# Interface mutations in a nanobody designed against a dienelactone hydrolase domain

The target was a bacterial dienelactone hydrolase domain-containing protein. Its binding site spanned helices and loops that presented both hydrophobic and acidic side chains.

Target sequence: MPPGVTFHTSSTFDLRPFPRAELVYAGFSLGVLPAQKLAQARAGAQGARLFYSCVPVSEFGSAWPDGVPMQVHGMDADPIFAGEGDLDAARALVESTTTAELFLYPGDPHYFADSSLPSYDAAAAALLRHRTLAFLAIHPG

Starting nanobody: DVQLQESGGGLVQAGGSLRLSCAASGSILNMERMGWWRQAPGKEREFVARILGSGNLQLADSVKGRFTISIDSAENTLALQMNRLKPEDTAVYYCFALRGDTYWGQGTQVTVSS

In silico complex, binder last:
Amino acid sequence: MPPGVTFHTSSTFDLRPFPRAELVYAGFSLGVLPAQKLAQARAGAQGARLFYSCVPVSEFGSAWPDGVPMQVHGMDADPIFAGEGDLDAARALVESTTTAELFLYPGDPHYFADSSLPSYDAAAAALLRHRTLAFLAIHPG
Amino acid sequence: DVQLQESGGGLVQAGGSLRLSCAASGSILNMERMGWWRQAPGKEREFVARILGSGNLQLADSVKGRFTISIDSAENTLALQMNRLKPEDTAVYYCFALRGDTYWGQGTQVTVSS
């Protein structure tokens, strides 16, 4: 398991022991809330990776912390991600934060990377996985 | 599967108020998000308001300050309080819920006369 990787739908609430210097927070859909909160407020945050959702930075502070890299991933035609404010929040974050990236995937399913669901898009999920590995290889954690 | 049923639509004069309700067949507290979209004649469906399971709110700019979205856990319903209604608010209002998939109600007509 790569050090400094934390998955937030379950792991933030489970409080699994990870080295503090290697904290990369991940959140899936509703799980982006605790991931963003921790990445914005907790000392030693090493990054954040948000899937299918994003809320405005103002929910947890005035700005995204300097030097904390992060990624948002979502489908460009997902009515939930694209039509309910989440994409706007992600674009605002990227515009104000040089270490933030937004990756849009063509399609409309919400849970496109969950292979247990009918919404699974294997091509998009493979690209998302590639980008995850590249993120972890580049950023110190 | 989640089944949703809207109620509370009707005809109201400009400046008036309406309260829409959305009853859900499953526990409303288990939804990742719920909300309202609307569709006016000849227009695409547009976002109105949503509430996340955490309580986080988002409203469209066109309704901020006039509409309020809330959950009534005792009645297992989602509500949309619509105040200071304008003719531009005339539309079919649809409730939606996200729980593994997106579920939509059949819609309730709101008509605002000038």

All structures and effects on binding were computed predictions, and none was measured. Each variant was compared with the baseline, the best design up to that point. Numbering is sequential along each chain rather than by an antibody scheme, and residues belong to the nanobody unless marked as the target's.

In the starting model, Arg33 of CDR1 formed salt bridges with target Glu84 and Asp86, while Trp37, Phe47, Arg50 and Phe96 gathered around the same glutamate. Glu32 hydrogen-bonded to target Ser29 and Tyr111, and Leu98 lay against target Ile80, His110 and Tyr111.

## CDR2 and the target's acidic and hydrophobic patches

Arg50Lys and Ser54Asn, made together in CDR2, sharply decreased predicted affinity. Arg50 had rested against target Glu84, and Ser54 had grazed target Leu30 and Leu33. The variant could not be placed reliably. Lysine may have been a poor substitute for arginine's broad guanidinium group, but the mutations were not tested separately.

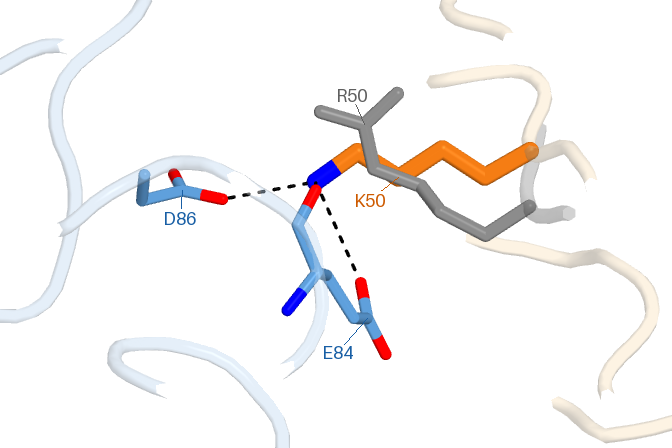
Arg50Lys, with the old side chain in gray, the new one in orange, and target Glu84 and Asp86 in blue. Here and below, any dashes link polar atoms that lie close in one sampled model; the text counts only contacts that most of the models share.

Gln58Thr in CDR2 left predicted affinity essentially unchanged. Both polar side chains made only marginal contact with target Glu84, and the starting design remained the baseline.

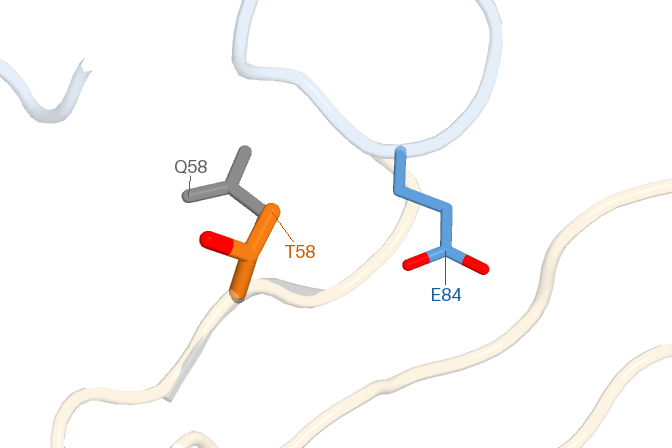
Gln58Thr with target Glu84.

Leu52Phe in CDR2 increased predicted affinity and was carried forward. Leucine had contacted target Leu33, whereas phenylalanine also reached target Leu30 and Val55, suggesting that the ring covered this hydrophobic patch more fully. Neighboring contacts shifted too: Glu32 gained a hydrogen bond to the backbone of target Leu30, while Arg33 lost its salt bridge to target Asp86.

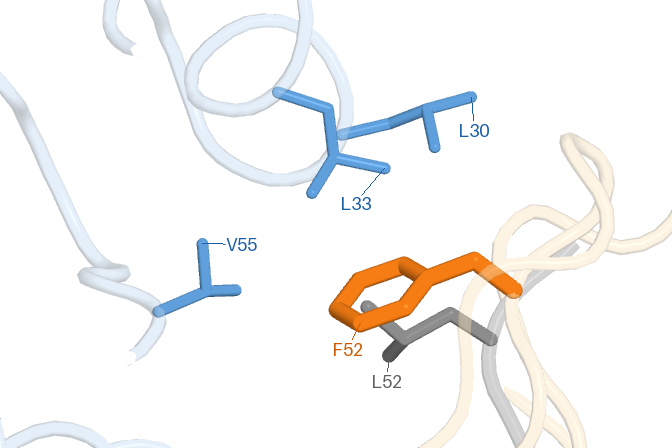
Leu52Phe with target Leu30, Leu33 and Val55.

Asn56Gly in CDR2 caused a large decrease in predicted affinity. Asparagine had leaned on target Leu33 and hydrogen-bonded to target Glu59, and no dependable binding mode emerged with glycine. Removing the side chain probably cost packing and may also have loosened the loop.

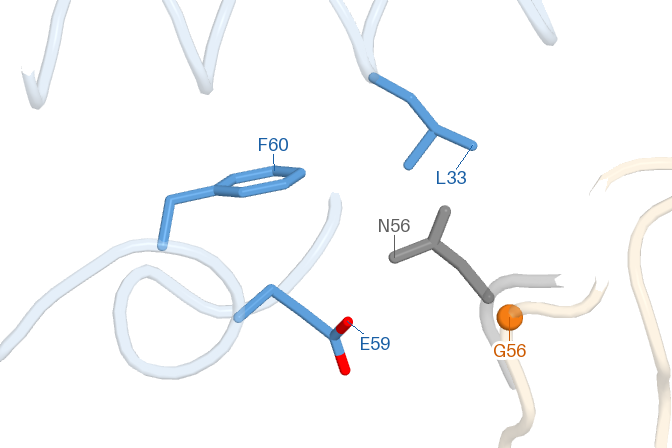
Asn56Gly with target Leu33, Glu59 and Phe60.

When Arg50Ala was combined with Phe96Asp in CDR3, predicted affinity decreased steeply. Arg50 had formed salt bridges with target Glu84 and Asp86, and Phe96 had flanked that glutamate. The variant's placement was uncertain. Removing a positive charge and adding a negative one beside this acidic patch plausibly caused repulsion, although neither mutation's share was established.

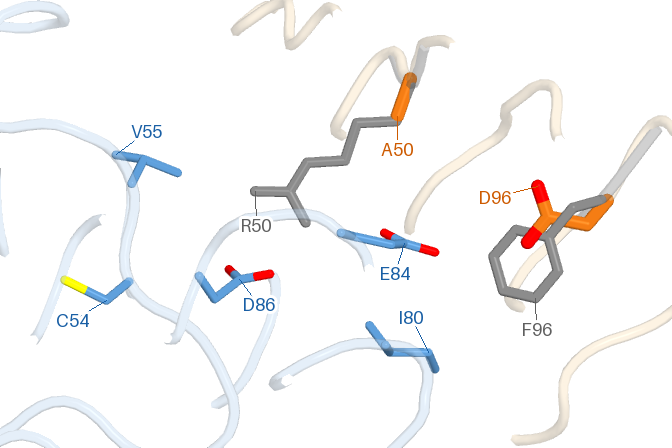
Arg50Ala and Phe96Asp, laid onto the earlier design's pose, with target residues including Ile80, Glu84 and Asp86.

Gln58Lys decreased predicted affinity. In this baseline Gln58 hydrogen-bonded to target Glu59, but the lysine variant gave no well-defined complex. A positive charge might have been expected to suit a nearby glutamate, so the contacts offered no clear explanation.

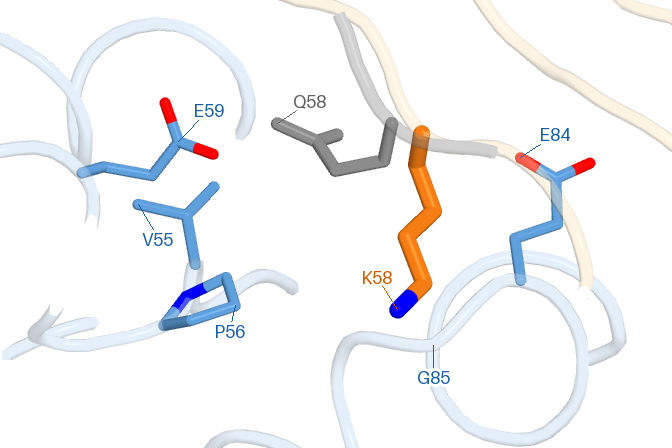
Gln58Lys with target residues including Glu59, Glu84 and Gly85.

Gly55Ser in CDR2 greatly increased predicted affinity and joined Leu52Phe in the baseline. Neither residue touched the target consistently, so the effect was presumably indirect, perhaps through serine restricting the loop's flexibility. Among other shifts, Arg33 recovered its packing against target Ile80 and its salt bridge to target Asp86, while giving up a hydrogen bond to target Ser29.

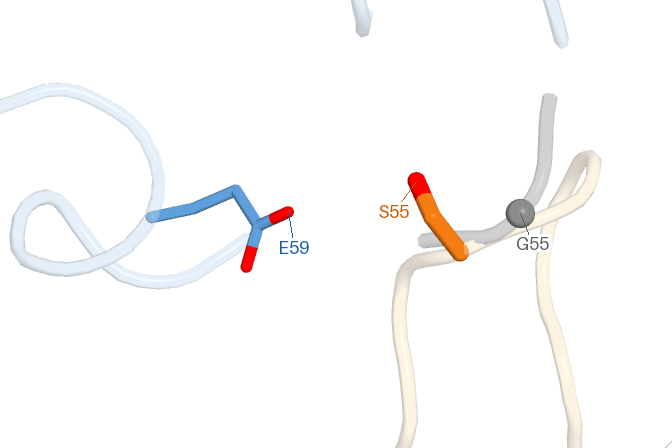
Gly55Ser with target Glu59.

With Asn56Val and the CDR3 mutation Gly100Leu, predicted affinity increased, and both were retained. Asn56 had contacted target Val55 and hydrogen-bonded to target Glu59. Valine lost that bond but packed against both residues and target Leu33. Leu100, like the glycine before it, only brushed target Tyr111, adding a slight contact with target Leu117. Elsewhere, Arg50 gained a salt bridge to target Glu84 as Trp37 lost its contacts there. Hydrophobic packing by Val56 was a plausible contributor, but no variant isolated it.

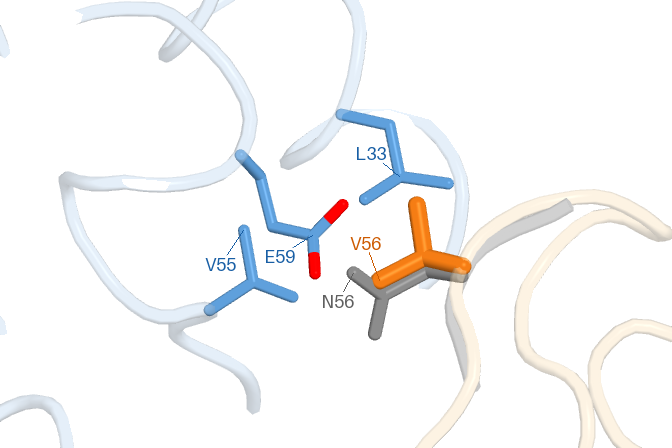
Asn56Val with target Leu33, Val55 and Glu59.

## Position 52 and the surface around target Leu30

Phe52Ser with Leu100Val decreased predicted affinity. The phenyl ring had covered target Ser29, Leu30, Leu33, Ser53 and Val55, whereas serine scarcely reached target Leu33. Val100 settled against target Leu117, and Arg50 lost its hold on target Glu84. The loss of aromatic packing probably outweighed any benefit from valine.

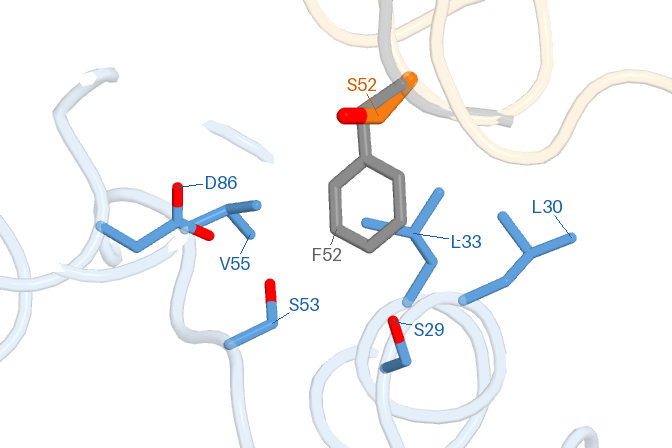
Phe52Ser with target residues including Leu30, Leu33 and Val55.

Pairing Glu32Leu in CDR1 with Phe52Gln greatly decreased predicted affinity. Glu32 had lain against target Ser29 and Leu30 and hydrogen-bonded to target Tyr111, a bond that a leucine side chain cannot make. Glutamine, meanwhile, replaced the ring over the hydrophobic patch with a polar amide. No reliable complex was obtained, and either change could have been responsible.

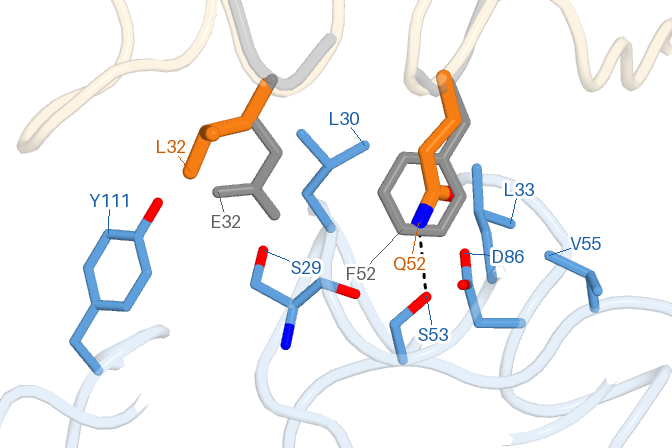
Phe52Gln and Glu32Leu with target residues including Ser29, Leu30, Leu33 and Tyr111.

Phe52Tyr, together with Thr102Ile in CDR3, had little effect on predicted affinity and was not adopted. Tyrosine kept most of the ring's packing and added hydrogen bonds to target Ser53 and the backbone of target Ser29. Ile102 packed against target Ile80, which threonine had only skimmed. The extra contacts brought no net gain, possibly because burying a hydroxyl costs its interactions with water.

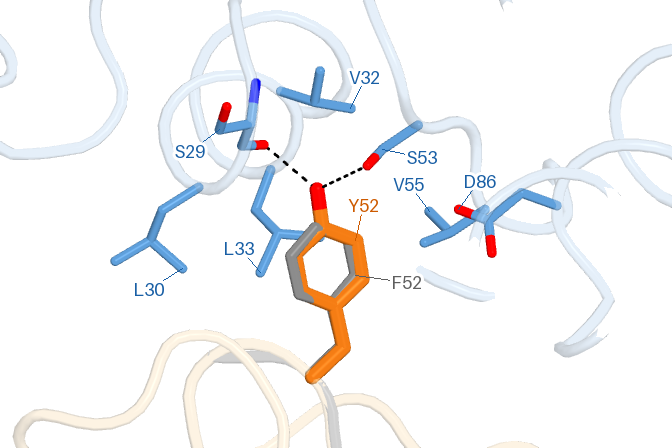
Phe52Tyr with target residues including Ser29, Leu33, Ser53 and Val55.

## CDR1, the central contacts and the interface rim

After Asn30Ser in CDR1, predicted affinity stayed about the same. Neither small polar side chain made a lasting contact with the target.

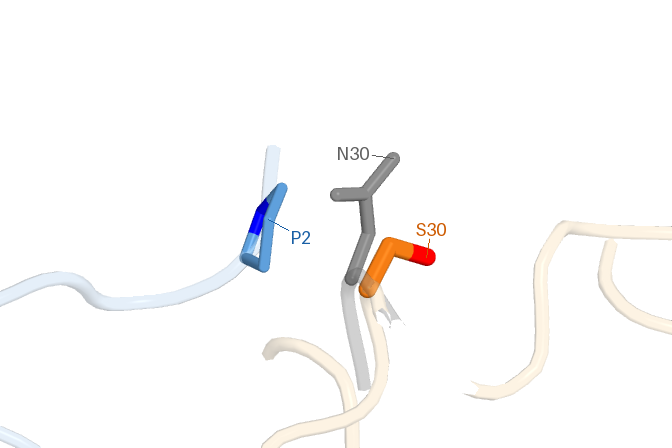
Asn30Ser with target Pro2.

Met31Ala in CDR1 and Asp101Glu in CDR3 together made no appreciable difference to predicted affinity. Neither position engaged the target steadily before or after, which probably explained the tolerance for changes in side-chain length.

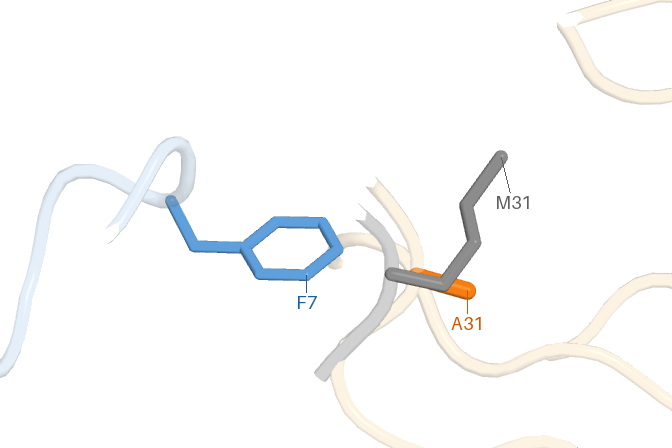
Met31Ala with target Phe7.

The combination of Phe52Trp and Phe96Arg decreased predicted affinity. Tryptophan remained on the hydrophobic patch, gaining target Val32 and losing target Ser29. Arg96 replaced aromatic packing against target Glu84 with a salt bridge. These seemingly favorable contacts did not explain the result. The indole may have been too bulky, or another arginine poorly tolerated at a glutamate already paired with Arg33 and Arg50.

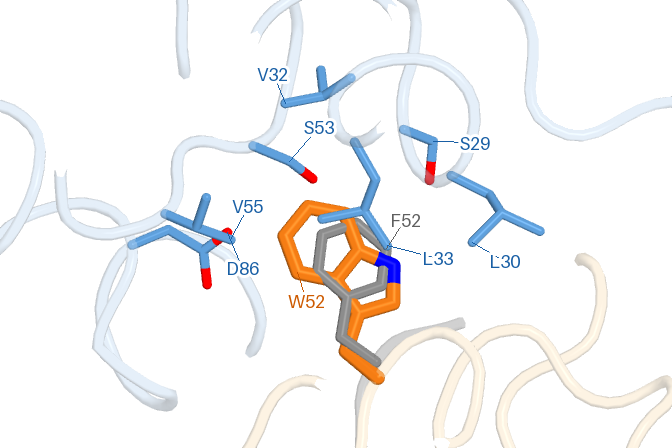
Phe52Trp with target residues including Leu30, Val32, Leu33 and Val55.

A variant carrying Asn30Ser and Gln58Asn roughly matched the baseline in predicted affinity. Position 30 again had no steady partner. Gln58 had rested on target Gly85, whereas the shorter asparagine hydrogen-bonded to the backbone of target Glu84, apparently an even exchange.

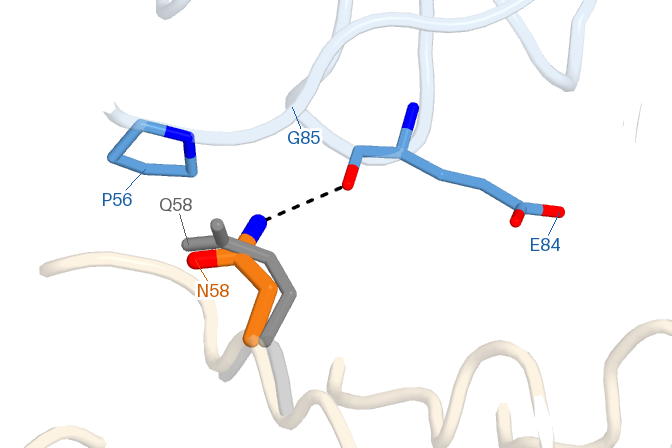
Gln58Asn with target Pro56, Glu84 and Gly85.

Leu29Trp in CDR1 scarcely altered predicted affinity. Despite its size, tryptophan found no persistent target contact, and leucine had made none either.

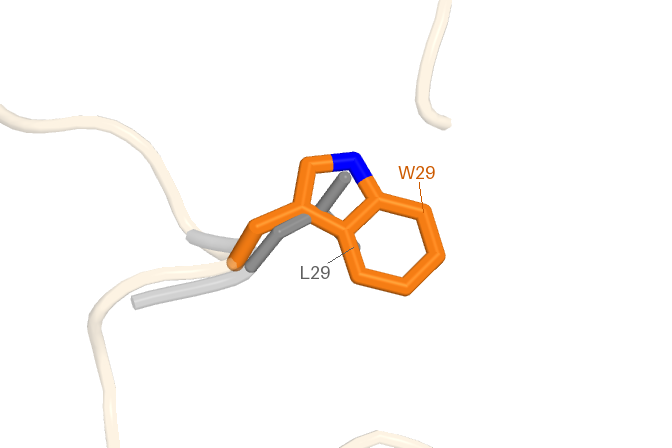
Leu29Trp, with no target residue close enough to be drawn.

With Met31Phe in CDR1 and Leu57Lys in CDR2, predicted affinity was largely unchanged. Position 31 still lacked a stable contact, and both residues at position 57 only grazed target Glu59. Elsewhere, Phe47 gained packing against target Gly83, while Leu98 lost its packing against target Tyr111. The baseline was kept.

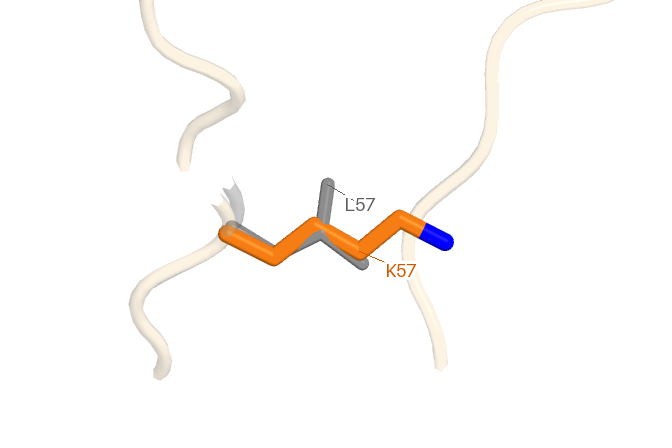
Leu57Lys, with no target residue near enough to be shown.

## The interface as a whole

The best design carried Leu52Phe, Gly55Ser, Asn56Val and Gly100Leu. Its predicted affinity was far higher than that of the starting nanobody, and its interface was modelled with confidence.

Final sequence: DVQLQESGGGLVQAGGSLRLSCAASGSILNMERMGWWRQAPGKEREFVARIFGSSVLQLADSVKGRFTISIDSAENTLALQMNRLKPEDTAVYYCFALRLDTYWGQGTQVTVSS

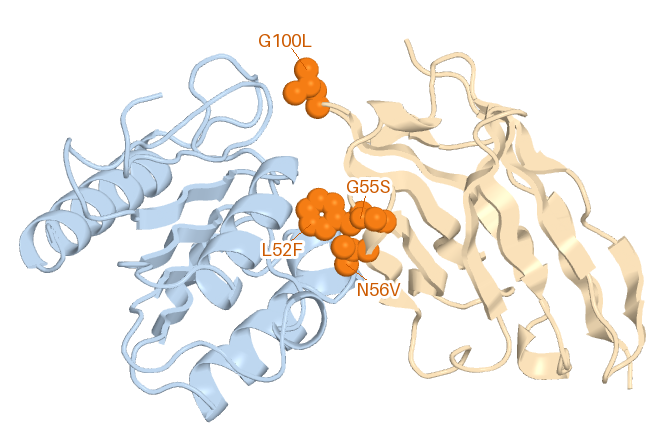
The final complex, with the target in pale blue, the nanobody in pale orange, and side chains that differ from the start as orange spheres.

The predictions favored a binder that complemented two patches. At the acidic one, Arg33 and Arg50 paired with target Glu84 and Asp86, flanked by the rings of Phe47 and Phe96. At the hydrophobic one, formed by target Leu30, Leu33 and Val55, phenylalanine or tyrosine suited position 52, with a compact nonpolar side chain such as Val56 beside it. Serine was strongly preferred to glycine at position 55 despite lacking steady contact. Glu32 supplied a hydrogen bond and Leu98 hydrophobic packing at target Tyr111, though neither was varied alone.

The predictions disfavored glycine at position 56 and lysine at 58. They also disfavored the paired mutations that replaced Arg50 or Glu32, placed either charge at position 96, or put serine, glutamine or tryptophan at 52. The substitutions tried at peripheral positions 29–31, 57, 101 and 102 offered no predicted advantage.